Side-chain edits in a minibinder designed against a Rhodospirillales STAS domain-containing protein

Target, the STAS domain-containing protein: MKYELSDAGGQRVLVLRDQLTDADRAVMETVIPQLLAGGVKTVCVDLERLDYMDSAGLGMLLTMRDRAGKAGVQIRLSKPRGDVKDLLALACFDTLFTIDP

Starting design, an 84-residue minibinder: SPREHAERHIRGFAGIVRGSSPEQLVLALRRARRRIETGSFIASLARALTVALHRVHGERFLEHVPEEERAGARAFMRRVVAES

The site on the target was mostly helical and comprised two stretches, D54 to L62 and D83 to L96. It combined nonpolar side chains, including L58, L62, L90 and C92, with the hydroxyls of S55 and T95 and the acidic groups of D54, D83, D86 and D94. Binder helix 1 faced the first stretch, while helices 2 and 3 and the loop between them faced the second.

All structures and outcomes described here were computed, and none was measured. Each step was made on, and compared with, the best design so far, called the template. Edits always refer to binder residues.

Step 1 was L49V, in helix 3, where the leucine rested against target L90. The variant was predicted to bind worse, and the starting design remained the template. V49 still reached L90, but binder I42 lost its contact with that residue, while binder F13 gained one with target L87. The shorter, branched side chain may have disturbed the packing around L90 in this background.

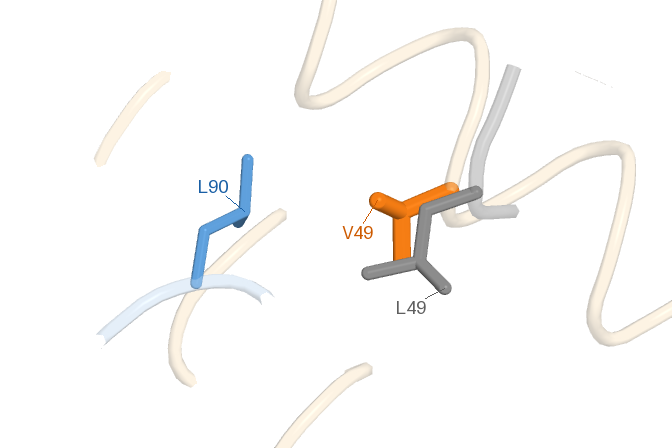
Binder edit L49V beside target L90, with the old side chain in gray, the new one in orange and the target in blue. Each close-up shows one of several predicted models, with close polar atoms joined by dashes; the text goes by what most predictions agree on, which may be fewer bonds.

Step 2, Q24E, replaced a helix 2 glutamine that was hydrogen-bonded to target T95. The modelled interaction was essentially unchanged, and the edit was not kept. E24 also bonded to T95, probably because a threonine hydroxyl can donate a hydrogen bond to either an amide or a carboxylate.

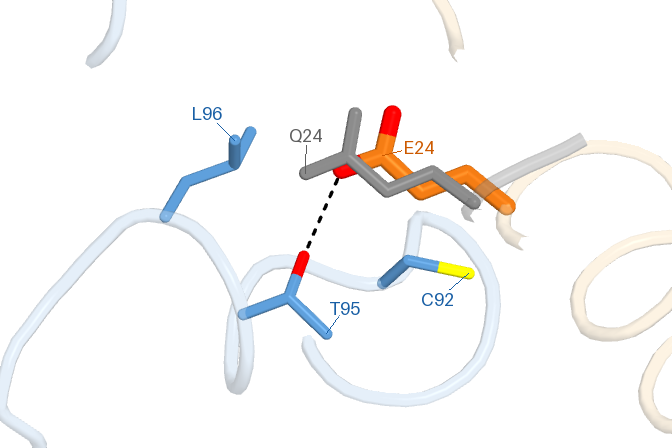
Q24E with target C92, T95 and L96.

Step 3, F41V, altered a loop residue whose ring lay against target D83. This design was predicted to bind better and became the template. V41 only grazed D83, so no added contact accounted for the gain. A bulky aromatic ring may have been a poor neighbor for a carboxylate, which favors water or polar partners.

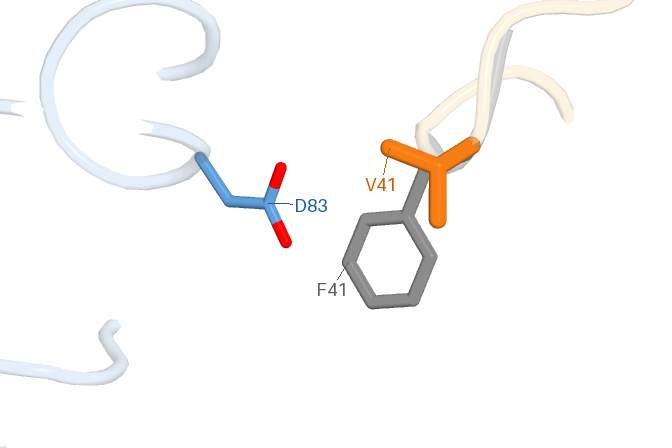
F41V with target D83.

In step 4, L45S changed a helix 3 leucine that had only marginal contact with target L87 and L90. The modelled interaction got stronger, and the edit was carried forward. S45 was similarly peripheral, and binder H9 lost both its packing against target D54 and its hydrogen bond to target S55. The contacts did not explain the improvement, although a smaller side chain might have let helix 3 settle more easily.

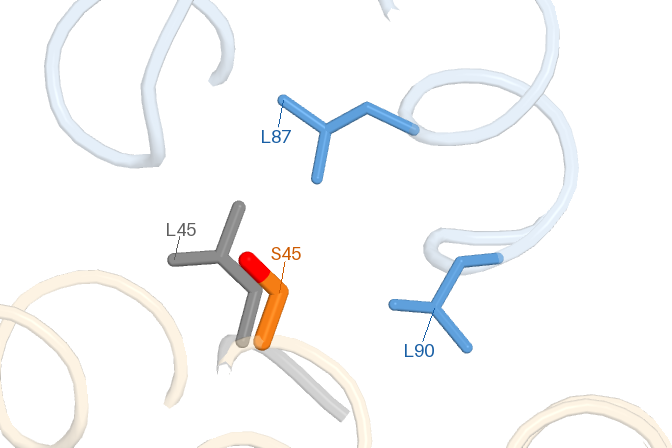
L45S with target L87 and L90.

Step 5 was H9E/S20M. H9, in helix 1, now only brushed target D54 and S55, and the loop residue S20 had no consistent target partner. The double variant was predicted to bind better and became the new template. E9 formed hydrogen bonds with S55 that involved the side chains and backbones, despite lying near the like charge of D54. M20 settled against target A91 and C92. Elsewhere, binder V41 gained packing against target D83, and binder R35 lost its packing against target D86. Either the polar network or the added nonpolar contact could have helped, and this step did not separate them.

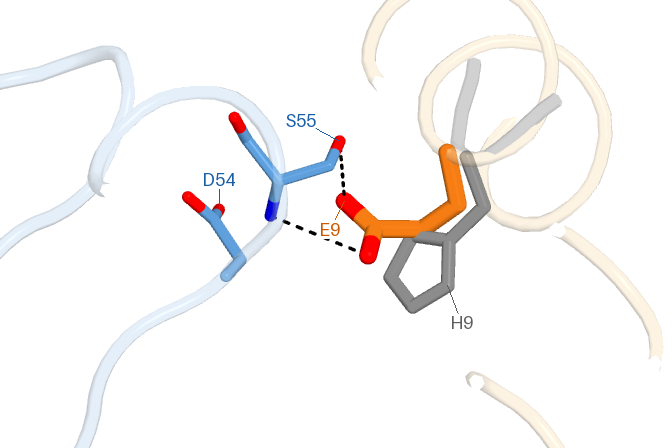
H9E with target D54 and S55.

Step 6, A46R, replaced a helix 3 alanine that sat against target L90. The modelled interaction got weaker, so the alanine stayed. R46 still touched L90, but binder I42 no longer did, and binder V41 shifted from target D83 to target Y52. A long, charged side chain probably fitted poorly beside the leucine and displaced the neighboring loop.

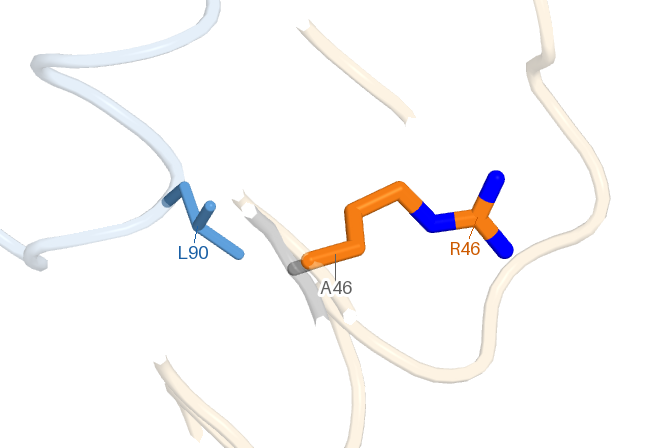
A46R with target L90.

Step 7, S45A, removed the hydroxyl from the serine at the fringe of target L87 and L90. Predicted binding was about the same, and the template kept S45. The alanine also made little contact, while binder R35 regained packing against target D86. Together with step 4, this suggested that small size mattered more at position 45 than the hydroxyl did.

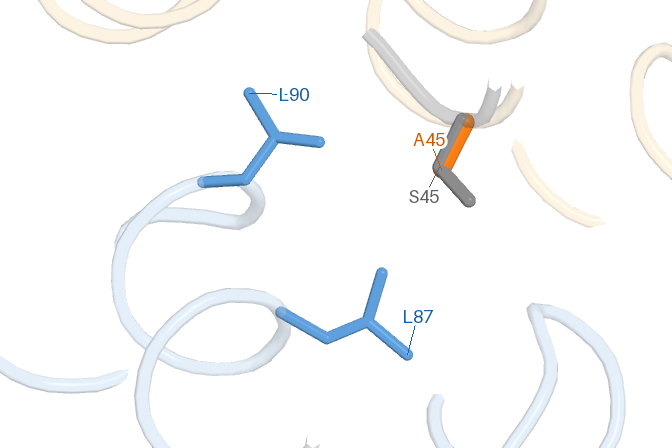
S45A with target L87 and L90.

Step 8 was R31N, in helix 2. The arginine formed a salt bridge with target D94 and a hydrogen bond to the backbone of target A89. The modelled interaction held roughly steady, and the edit was not adopted. N31 bonded to the backbones of target A89 and L90 and, along with binder R35, packed against L90. Binder M20 and V41 lost contact with target A91 and D83, respectively. The new interactions may have offset these losses and that of the salt bridge.

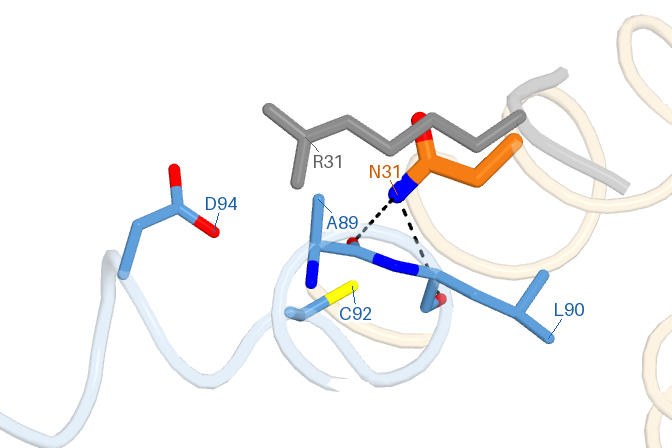
R31N with target A89, L90, C92 and D94.

Step 9, S40H, changed a loop serine that had no persistent contact with the target. The variant was predicted to bind about as well as the template, which was retained. H40 lay against target D86, but binder R35 lost its salt bridge to that residue, and binder V41 came away from target D83. One interaction with D86 appeared to have been traded for another.

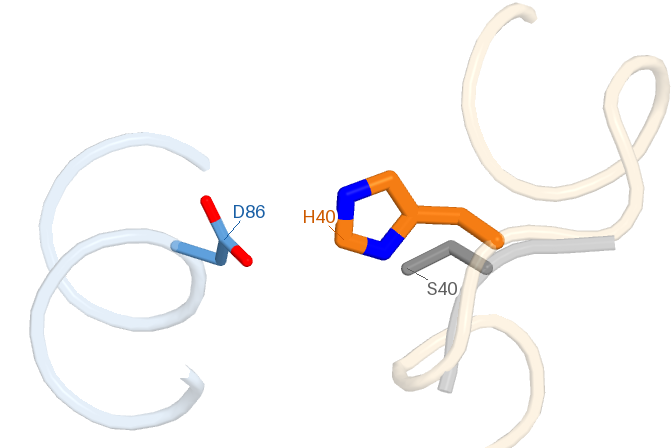
S40H with target D86.

Step 10 was A32G/V41L. A32, in helix 2, scarcely reached target L90, and V41 rested on target D83. There was no clear change in predicted binding, and neither edit was kept. G32 remained marginal, L41 only skimmed D83, and binder R35 gained packing against target D86. Both positions seemed tolerant of these modest changes, although opposing effects could have cancelled.

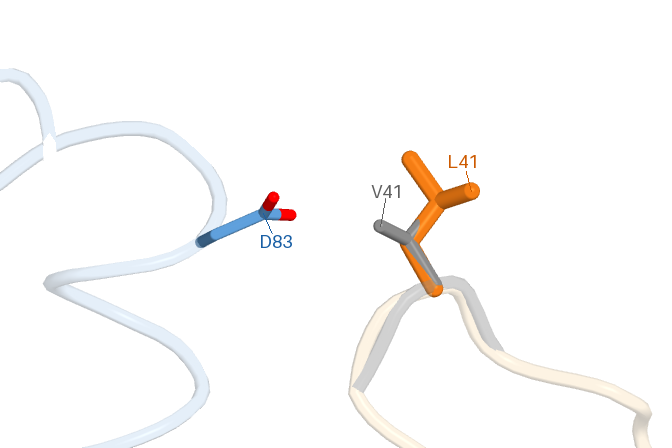
V41L with target D83.

Step 11, A28Y/R31Y, placed tyrosines on successive turns of helix 2. A28 had lain at the edge of target L90 and C92, while R31 engaged target D94 and the A89 backbone. The modelled interaction got much weaker, and the pair was discarded. Y28 packed against target A91 and C92, and Y31 against C92, without the arginine's polar interactions. In helix 1, E9 lost hydrogen bonds to target S55 and moved away from target D54. Since step 8 had tolerated loss of the salt bridge, a likelier cause was that one or both rings shifted the binder on the site.

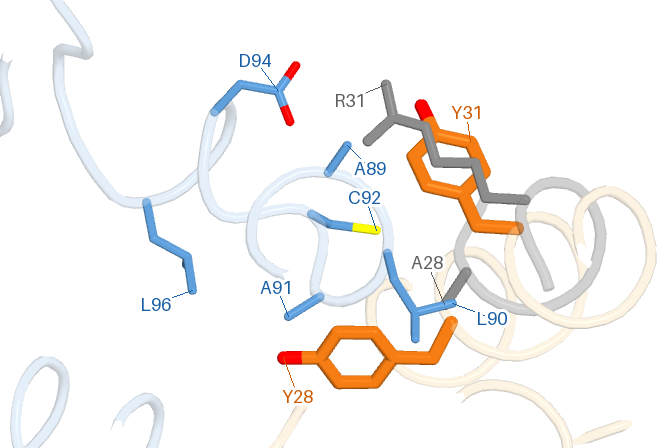
A28Y/R31Y with target A89, L90, A91, C92, D94 and L96.

In step 12, E9N/L27V changed both the glutamate bonded to target S55 and a helix 2 leucine that lay against target C92. This variant was predicted to bind worse and was not carried forward. N9 avoided the like-charge pairing with target D54 and still bonded to S55, but no longer to its backbone. V27 continued to touch C92. A reduced polar network, a looser fit by valine, or both could have been responsible.

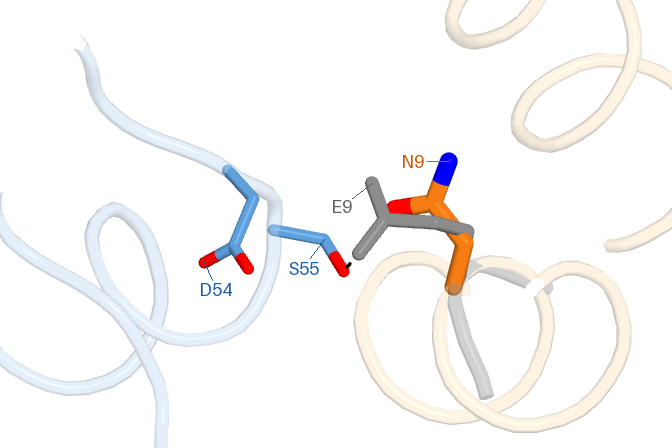
E9N with target D54 and S55.

Step 13 was F13R/L49S. F13, in helix 1, covered target S55 and L58, and L49 met target L90. Predicted binding weakened, leaving the template as it was. R13 kept contact with S55 but not L58, and S49 had no lasting partner. Binder E9, M20 and V41 also lost contacts, although R35 and I42 gained some. Removing nonpolar cover from the target leucines was a plausible cause, but the cost could not be assigned to either edit.

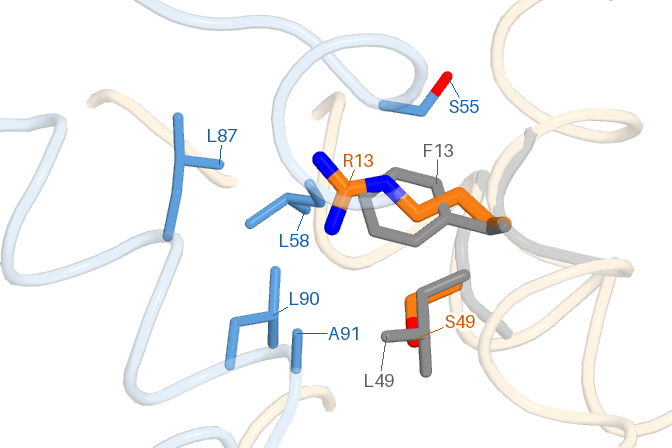
F13R/L49S with target S55, L58, L87, L90 and A91.

Step 14, E9H/L27A, again altered the residues that bonded to target S55 and packed against target C92. The modelled interaction got weaker, and both edits were dropped. H9 barely reached S55, A27 barely reached C92, and binder M20 also lost C92. New contacts from binder R31, R35 and S40 apparently did not compensate. As in step 12, either the polar or the nonpolar losses might have dominated.

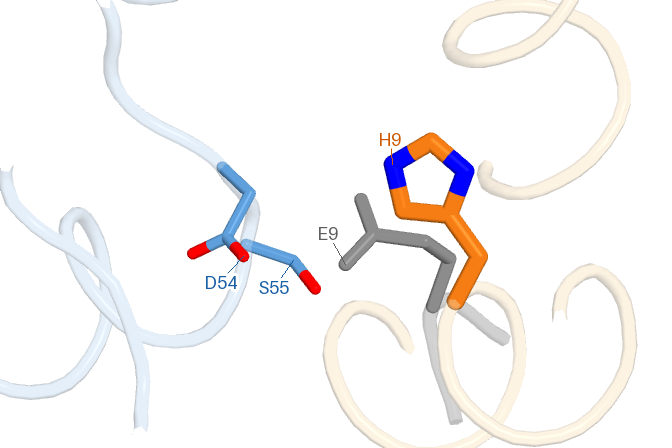
E9H with target D54 and S55.

Step 15, E9L, changed only the glutamate, which bonded to target S55 next to target D54. The design was predicted to bind worse, and E9 was retained. L9 kept just the hydrogen bond made through its own backbone. Binder M20 and V41 lost packing against target C92 and D83, respectively, while binder R35 gained it against target D86. This single edit supported a role for the glutamate side chain, whose hydrogen bonds probably outweighed any repulsion from D54.

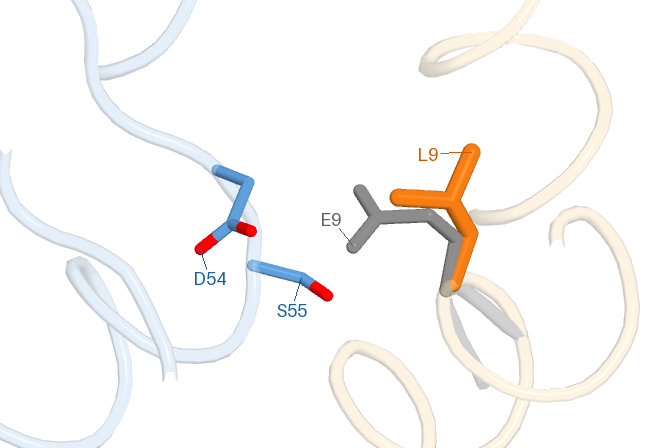
E9L with target D54 and S55.

Step 16 applied L49V to the current template, in which the leucine still lay against target L90. This time the modelled interaction was about the same, and L49 stayed. V49 maintained the L90 contact, binder R35 gained packing against target D86, and binder E9 and V41 each lost some contact. Unlike in step 1, binder I42 remained on L90, which may explain why the same edit fared differently in the two backgrounds.

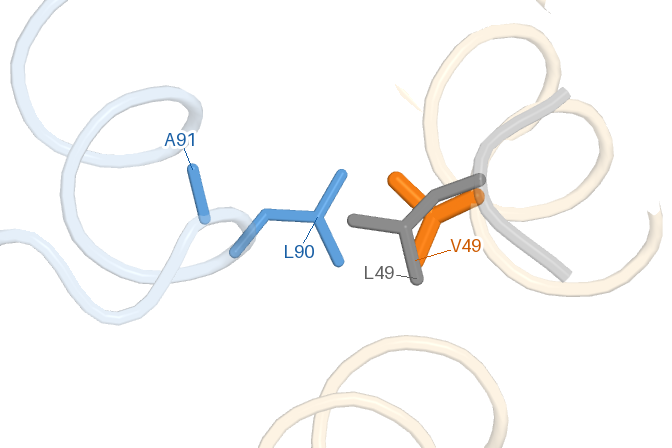
L49V with target L90 and A91.

Step 17 was A28M/I42L. A28 made only glancing contact with target L90 and C92, whereas I42, in the loop, packed against target D83, D86 and L90. Predicted binding was comparable to that of the template, and the edits were not kept. M28 reached target A91 and C92, but binder M20 left those residues for target L96. L42 lay against target D86 and L87, and binder R35 picked up L90. The contacts seemed to have been redistributed with little net benefit.

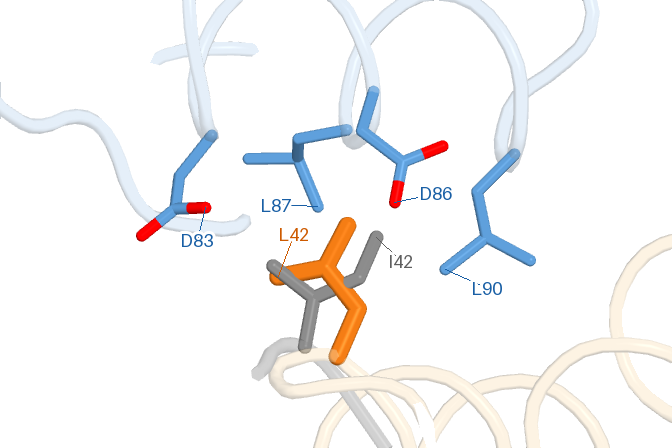
I42L with target D83, D86, L87 and L90.

The best design overall was the template established in step 5. It carried H9E/S20M/F41V/L45S and was predicted to bind far better than the starting design, with a confidently modelled interface.

Final design: SPREHAEREIRGFAGIVRGMSPEQLVLALRRARRRIETGSVIASSARALTVALHRVHGERFLEHVPEEERAGARAFMRRVVAES

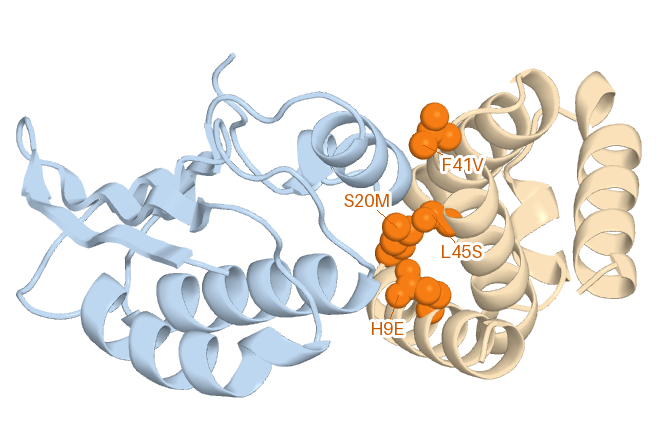
The final complex, with the target in pale blue, the binder in pale orange and the side chains that differ from the start as orange spheres.

Taken together, the predictions favored a binder that combined nonpolar cover of the site with hydrogen bonding to target S55. The cover came from binder F13 and I16 around target L58 and L62, from binder M20 and L27 around target A91 and C92, and from binder I42, A46 and L49 around target L90. Substantial hydrophobic side chains appeared to suit positions 13, 20 and 27, although these were changed only in paired edits, and I16 was never varied. Leucine was the safer choice at position 49, and glutamate was the favored partner for S55 at position 9. Small residues were preferred at positions 45 (serine or alanine) and 46 (alanine), and valine was preferred to phenylalanine at position 41. Binder Q24, R31 and R35 supplied polar contacts to target T95, D94 and D86, respectively, but these could be exchanged for alternatives with little predicted effect.

The predictions argued against a long, charged residue at position 46 and against leucine at positions 9 and 45. They also disfavored polar replacements at positions 13 and 49 together, and a shorter residue at position 27 combined with reduced bonding to S55. The largest predicted penalty came from placing aromatic rings at both positions 28 and 31, even though both rings made contact with the target.